Antibody Fv variants against an Acetobacter OmpA-like domain-containing protein

This site on the OmpA-like domain-containing protein from Acetobacter poses a mixed chemical problem: a binder must accommodate two neighbouring positive charges, a nonpolar proline ring and exposed loop backbone within one small patch. All structures and binding effects described here, however plausible, were computed rather than measured.

Target sequence: MRRLVSVATLCLLSACASNGTGPGRQYVVFFSEGSSVLDEASLSVVTEVAEKARHYSGRTVVVEGYARQDGDLSTESLLAIRRAKAVSQQLVADGVSPKRIRETTRPPSNAQGIVGSRRVEIELLAQ

Starting Fv: VH: QVQLVQSGAEVKKPGASVKVSCKAFGYTFTNYYIHWVRQAPGQGLEWVGWINPDNGRPNYAQKFQGRVTMTRDTSISTAYMELSRLRSDDTAVYYCARSDKKSYYMDIWGQGTMVTVSS VL: DIQMTQSPSSVSASVGDRVTIACRASISVDNDLNWYQQRPGKAPQLLIYAASTLQSGVPSRFSGSGSGTDFTLTINSLQPEDFATYYCQQDLDLPFTFGGGTKLEIK

Backbone model:
């Protein structure tokens, strides 16, 4: 089982062309239990995503929240929504047009364990 | 009677700052973005930035980043734009305009404020 | 930044004429394209948003069409009050950008 350097994940995919076209990029941020607050490391990742999104004009940014299947489903679904919204609001604060952001959530899943379910995945779609 | 009313014309020297006000009437001020758009004499329109009056958060066009500050006072339904370190090429009419928070077309415009920066 | 290119830069026409004005975006902006009218010495006024939706109070002789990168403003049966400068503007991506304008002059 790999460490969740998921943290690390992302930013590592950043070698790209500059003229508004290029491959998709994926990023992950994690949250503390019961929280939708972005910590310093998560803010740094979101800022990097915003910089890439501004560089690649017009590309859609997908923000996807995750929830556990085995918790209180109302609470877990609300956390997934709030986490995705927190990331989206930070992207806007960092200069990404709200029209370029597509918020979504995945159906609850236990496949990723406790820590994995407390995440938001961010994808800058390919053009 | 929805309208935006701006402060009067300003004449400034290079290196000074200017602060333009934009007062909203006839609608709920915090429900709409306020944009700032400028127009140099004989030229087209240039977007300077916007502010969400509900939370006070702005976004600026990159060329103004570091020189422009957008604020608001919700108690008097007024938005402000301050531009510092003025240059002669900042001479323009500065408009405020509002937009819906779902679609960003600017449906109501202020009358404009002429800012002249004498060389 | 998304560049907006308008053509022609000016046009001379008579009352009653039909005029078309073109706007091209440097990348697709879907239908996030607006048209403004600016009469001399006045603030701009919204005519059309979302490429083809007429703003309330705008006469039906104005229409907009297009999507993606190519857009058109059409004015049927020009009236004296239509002699103005027209701007397209995209509102998809920050910073929002305007075309260079098309000045419509009376012949």
């Amino acid at each position: 089982m790999r460490r969740l350097v998921s943290v690390a994940t992302l930013c590592l995919l950043s070698a790209c062309a500059s003229n508004g076209t290029g491959p998709g990029r994926q990023y992950v941020v994690f949250f503390s239990e019961g929280s939708s607050v972005l910590d310093e490391a998560s803010l740094s990742v979101v800022t990097e995503v915003a910089e890439k999104a501004r560089h690649y004009s017009g590309r859609t940014v997908v923000v996807e929240g995750y929830a556990r299947q085995d918790g209180d489903l109302s609470t877990e679904s609300l956390l997934a929504i709030r986490r995705a919204k927190a990331v989206s609001q930070q992207l806007v604060a960092d200069g990404v047009s709200p029209k370029r952001i597509r918020e979504t959530t995945r159906p609850p899943s236990n496949a990723q364990g406790i820590v994995g379910s407390r995440r938001v995945e961010i994808e800058l779609l390919a053009q | 009677q929805v309208q935006l009313v701006q402060s009067g014309a300003e004449v400034k020297k290079p290196g000074a700052s200017v602060k333009v006000s934009c007062k909203a009437f006839g609608y709920t001020f915090t429900n709409y973005y306020i944009h700032w758009v400028r127009q140099a004499p004989g030229q087209g329109l240039e977007w300077v930035g916007w502010i969400n009056p509900d939370n006070g958060r702005p976004n600026y066009a990159q060329k103004f980043q570091g020189r422009v500050t957008m604020t608001r006072d919700t108690s008097i339904s007024t938005a402000y734009m301050e531009l510092s370190r003025l240059r002669s090429d900042d001479t323009a009419v500065y408009y405020c305009a509002r937009s819906d928070k779902k679609s960003y077309y600017m449906d109501i415009w202020g009358q404009g404020t002429m800012v002249t920066v004498s060389s | 930044d998304i560049q907006m290119t308008q053509s022609p830069s000016s046009v001379s026409a008579s009352v009653g004429d039909r005029v078309t004005i073109a706007c091209r975006a440097s990348i697709s902006v879907d239908n996030d394209l607006n048209w403004y009218q600016q009469r001399p010495g006045k603030a701009p006024q919204l005519l059309i948003y979302a490429a083809s939706t007429l703003q309330s109070g705008v006469p039906s002789r104005f229409s907009g069409s297009g999507s993606g990168t190519d857009f058109t403003l059409t004015i049927n049966s020009l009236q004296p009050e239509d002699f103005a400068t027209y701007y397209c503007q995209q509102d998809l991506d920050l910073p929002f950008t305007f075309g260079g304008g098309t000045k419509l002059e009376i012949k």

Binder residues carry H: for the heavy chain or L: for the light chain, and target residues have no prefix. Numbering is sequential along each chain and follows no antibody scheme. Each variant was made from the current lead, initially the starting Fv.

1. H:Y104W replaced the CDR-H3 tyrosine that lay against Pro98 and Lys99. Introduced into this binder, it was a large setback for predicted binding. No reliable complex emerged, possibly because the larger indole did not fit beside those residues.

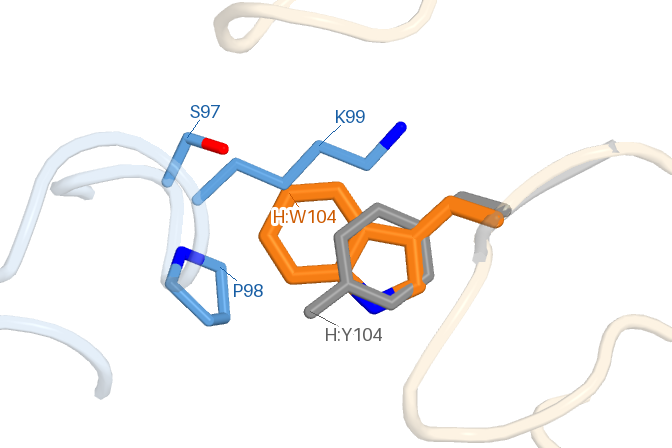
H:Y104W overlaid on the lead's pose near Pro98 and Lys99, with the old side chain gray, the new one orange and target residues blue. Only one of the repeated predictions is pictured each time, with dashes for its possible hydrogen bonds; the text follows the consensus of the predictions, so the two can differ.

2. H:R57N changed a CDR-H2 arginine that grazed Gln89 and Ala93, while L:D32E lengthened a CDR-L1 aspartate salt-bridged to Lys99. The pair appeared to impair modelled binding severely, and the pose became uncertain. Glutamate keeps the charge but may have misplaced it, although neither edit was tested alone.

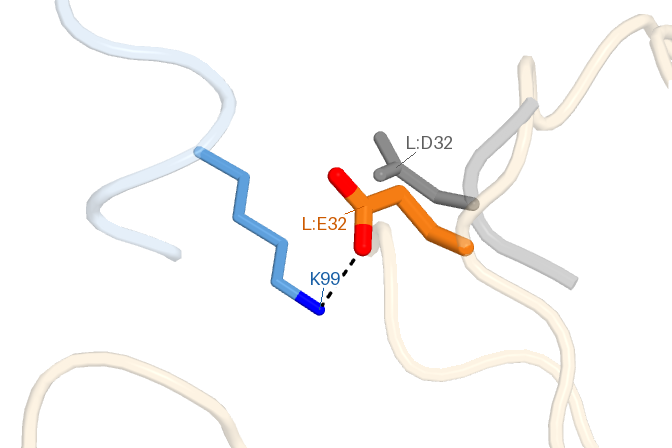
L:D32E beside Lys99.

3. L:L92W and L:L94I altered two CDR-L3 leucines: the first hydrogen-bonded to Ser97 through its backbone, and the second rested on Gly95 and Ser97. Predicted engagement of the target waned sharply. The Fv could not be placed with confidence; added bulk or branching close to the backbone may have distorted the loop.

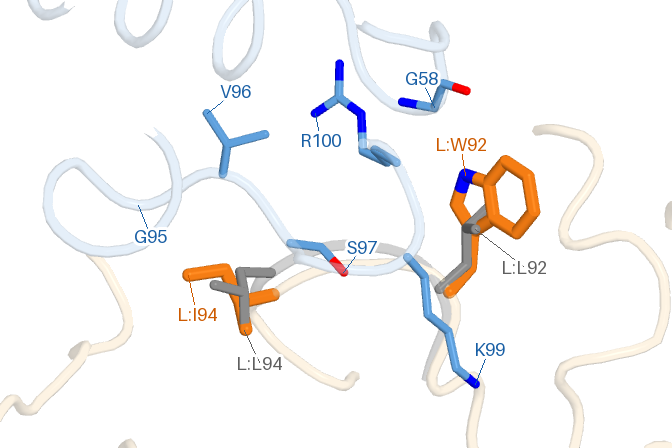
L:L92W and L:L94I overlaid on the lead's pose near Gly95, Ser97 and Lys99.

4. H:N59W removed a CDR-H2 asparagine that hydrogen-bonded to the Val92 backbone, and H:Y104F took the hydroxyl off the ring contacting Pro98 and Lys99. This variant was predicted to associate less readily than the current lead. It gave no dependable contacts to show which edit was responsible.

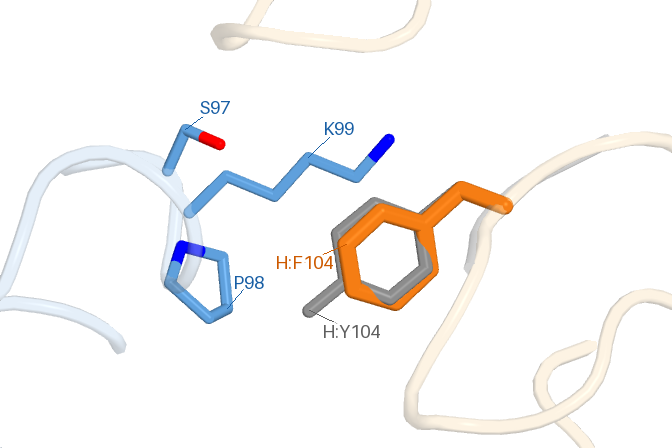
H:Y104F superimposed on the lead's pose beside Pro98 and Lys99.

5. L:L92Y changed the leucine whose backbone bonded to Ser97. With it, L:D93Q neutralised a CDR-L3 aspartate that formed a salt bridge with Arg100 and a hydrogen bond to the Gly58 backbone. Together they were a major setback for computed binding, leaving no clear binding mode. Loss of the charge pair was a plausible cause, though the tyrosine could also have contributed.

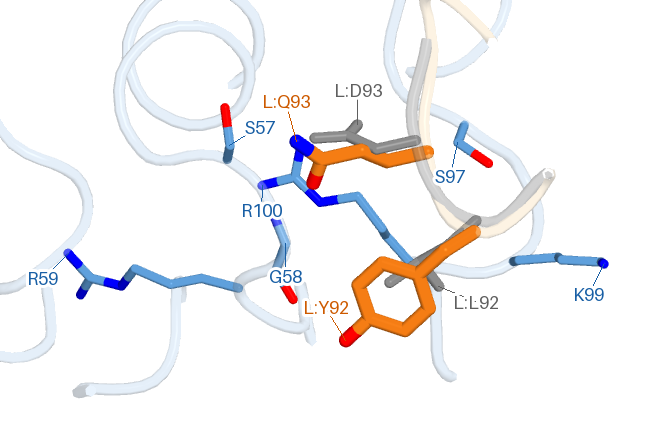
L:L92Y and L:D93Q overlaid on the lead's pose near Gly58, Ser97 and Arg100.

6. L:D93H alone replaced that same partner of Arg100 and Gly58. It appeared to impair predicted binding greatly, and no trustworthy pose resulted. Histidine is bulkier and mostly neutral, so it probably could not stand in for a compact carboxylate facing arginine.

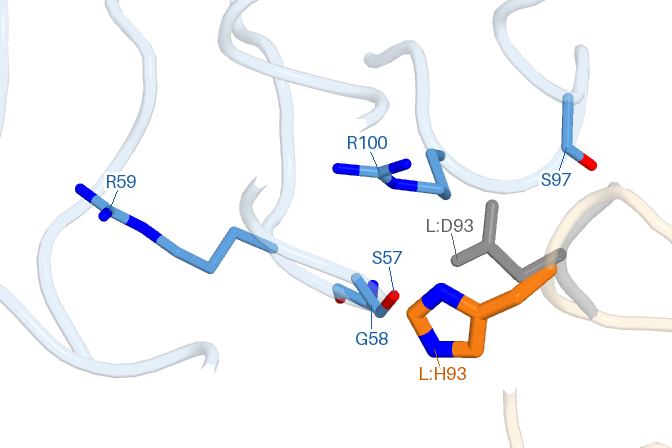
L:D93H superimposed on the lead's pose near Gly58 and Arg100.

7. L:D32T put a small neutral residue in place of an aspartate paired with Lys99. Modelled engagement of the target waned. The new contacts were uncertain, but this single edit suggested that a hydroxyl was a poor substitute for negative charge beside the lysine.

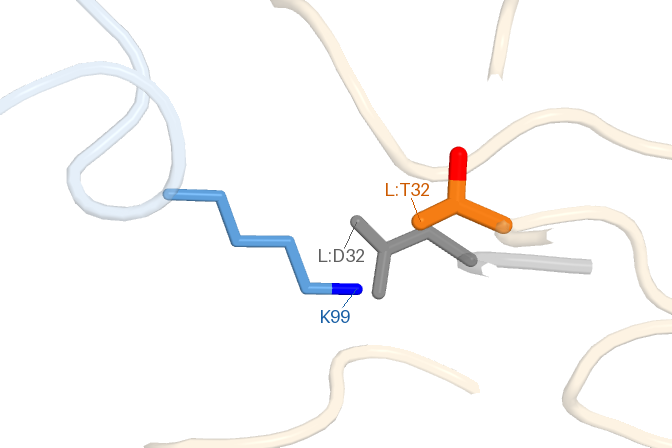
L:D32T next to Lys99.

8. H:R57W replaced the arginine skimming Gln89 and Ala93, and H:S103D changed a CDR-H3 serine at the fringe of Lys99. Introduced together, they were an improvement for predicted binding, and the variant became the current lead. H:Trp57 settled against Gln89 and Ala93, whereas H:Asp103 still hardly reached Lys99. Better packing, a more negative binder facing a basic site, or both may have helped.

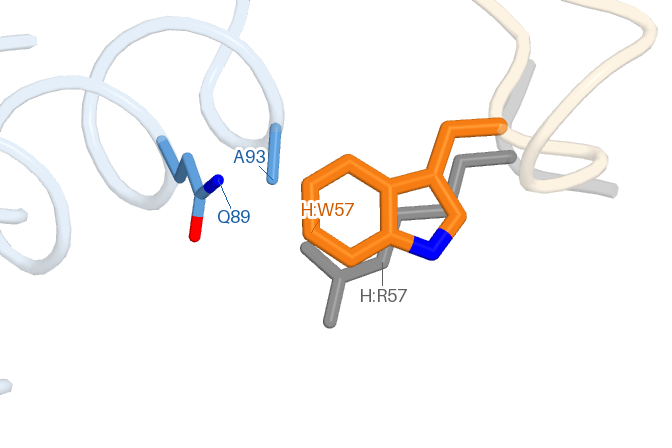
H:R57W with Gln89 and Ala93.

9. L:D91E lengthened a CDR-L3 aspartate that held Lys99 by a salt bridge and a backbone hydrogen bond, while L:L92Y replaced its neighbour, bonded to Ser97. The edits appeared to impair computed binding severely, and the complex was poorly defined. The longer acid or the aromatic ring may have disturbed this closely fitted loop.

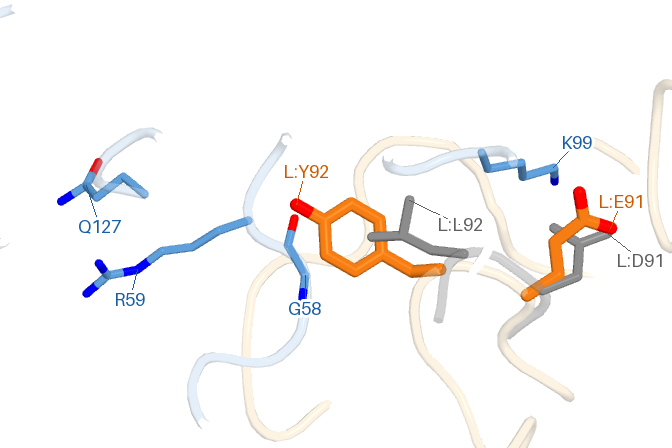
L:D91E and L:L92Y overlaid on the lead's pose near Gly58, Arg59 and Lys99.

10. H:W50V shrank the CDR-H2 tryptophan lying on Pro98, and L:D32Y replaced an aspartate bridging to Lys99. Predicted engagement fell steeply, with no convincing pose. The variant gave up both a broad surface for the proline and a charge for the lysine, and either loss could have mattered.

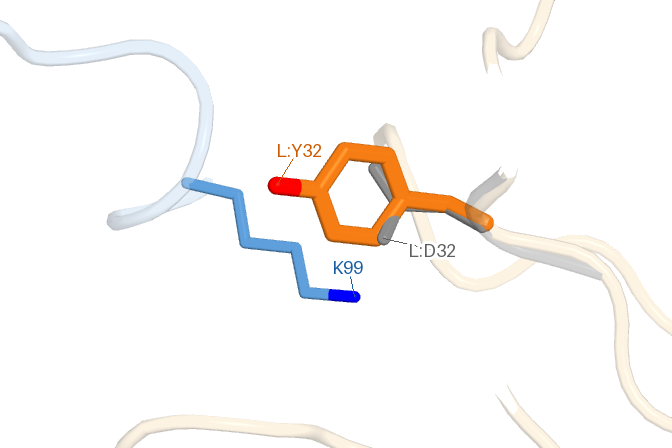
L:D32Y superimposed on the lead's pose beside Lys99.

11. H:K102V changed a CDR-H3 lysine in marginal contact with Lys99, and H:Y104R replaced the tyrosine covering Pro98 and Lys99. The variant was predicted to associate far less readily than the current lead. Its placement was unreliable; repulsion between H:Arg104 and Lys99 was one possible cause, but the valine's share was unknown.

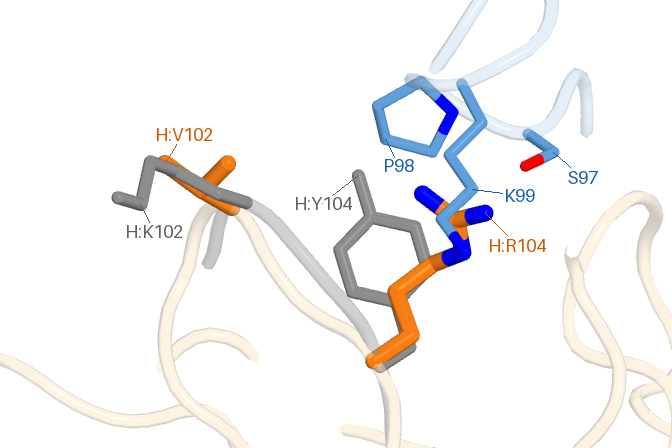
H:K102V and H:Y104R overlaid on the lead's pose near Pro98 and Lys99.

12. L:I27D put a charge where a CDR-L1 isoleucine had touched Ser57, and L:D93H again replaced the aspartate contacting Arg100 and Gly58. In this binder, the pair was a large setback for modelled binding and gave no credible complex. The histidine edit had done similar harm alone in variant 6, so little could be inferred about L:I27D.

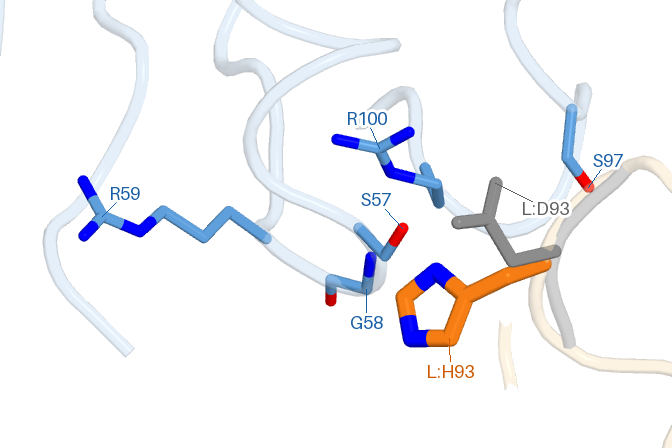
L:D93H laid over the lead's pose near Ser57, Gly58 and Arg100.

13. L:D30R reversed the charge of a CDR-L1 residue that had no persistent contact with the target. It appeared to improve predicted binding and was carried into the current lead. L:Arg30 hydrogen-bonded to Thr60 and to the backbones of Gly58 and Lys99. Its length and several donor groups probably let it reach acceptors that aspartate could not use, despite the positive charges nearby.

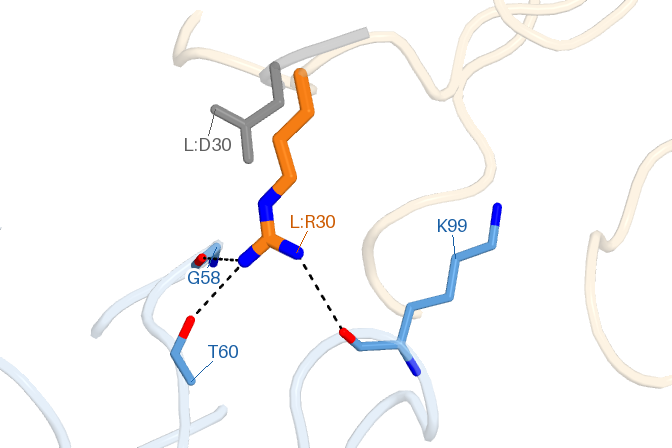
L:D30R with Gly58, Thr60 and Lys99.

14. H:W57M replaced the tryptophan resting on Gln89 and Ala93, and H:Y104L replaced the tyrosine on Pro98 and Lys99. This variant was predicted to associate more readily than the current lead, and both edits were kept. H:Leu104 preserved the packing, while H:Met57 only brushed Ala93. Elsewhere, L:Leu92 gained contact with Lys99 and Arg100, and H:Asn59 lost its bond to Val92. The smaller side chains may have let CDR-L3 seat more closely, but neither edit could be credited separately.

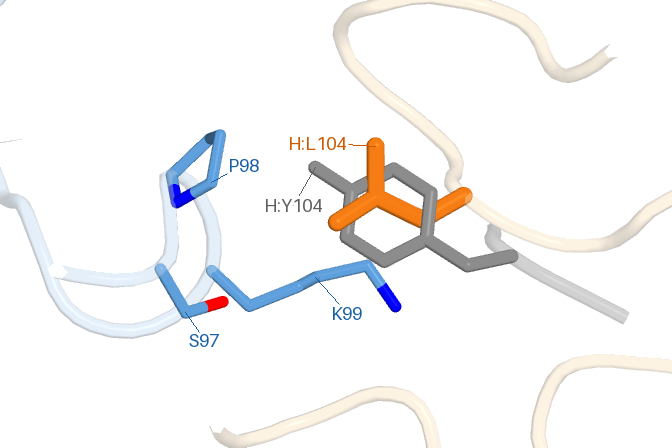
H:Y104L beside Ser97, Pro98 and Lys99.

Variant 14 was the best overall, differing from the start by H:R57M, H:S103D, H:Y104L and L:D30R. Its predicted binding was far better than that of the starting Fv, though confidence in its modelled interface was only moderate.

Final Fv: VH: QVQLVQSGAEVKKPGASVKVSCKAFGYTFTNYYIHWVRQAPGQGLEWVGWINPDNGMPNYAQKFQGRVTMTRDTSISTAYMELSRLRSDDTAVYYCARSDKKDLYMDIWGQGTMVTVSS VL: DIQMTQSPSSVSASVGDRVTIACRASISVRNDLNWYQQRPGKAPQLLIYAASTLQSGVPSRFSGSGSGTDFTLTINSLQPEDFATYYCQQDLDLPFTFGGGTKLEIK

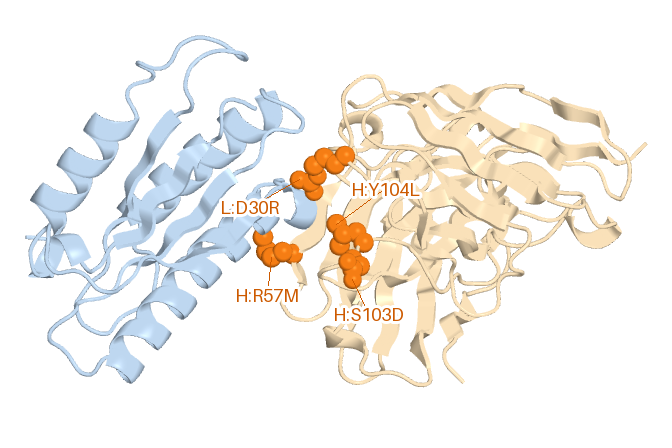
The whole final complex, with the target pale blue, the binder pale orange and side chains that differ from the start as orange spheres.

For this target, the predictions favoured short acidic side chains facing the basic pair: L:Asp32 and L:Asp91 on Lys99, and L:Asp93 on Arg100. Single edits supported this at L:Asp32 and L:Asp93. Around those salt bridges they favoured nonpolar cover for Pro98, supplied by H:Tyr33, H:Trp50 and H:Leu104, the last of which needed no aromatic ring. L:Leu92, L:Leu94 and L:Ile27 added aliphatic packing. Hydrogen-bond donors suited the exposed backbone, with L:Arg30 reaching Lys99 and H:Asn59 reaching Ala93 in the final model.

The predictions argued against removing the salt-bridging acids or putting tryptophan at H:104. Less certainly, because the edits came in pairs, they also disfavoured lengthening those acids, placing aromatics at L:92, shrinking H:Trp50 and putting a positive charge at H:104.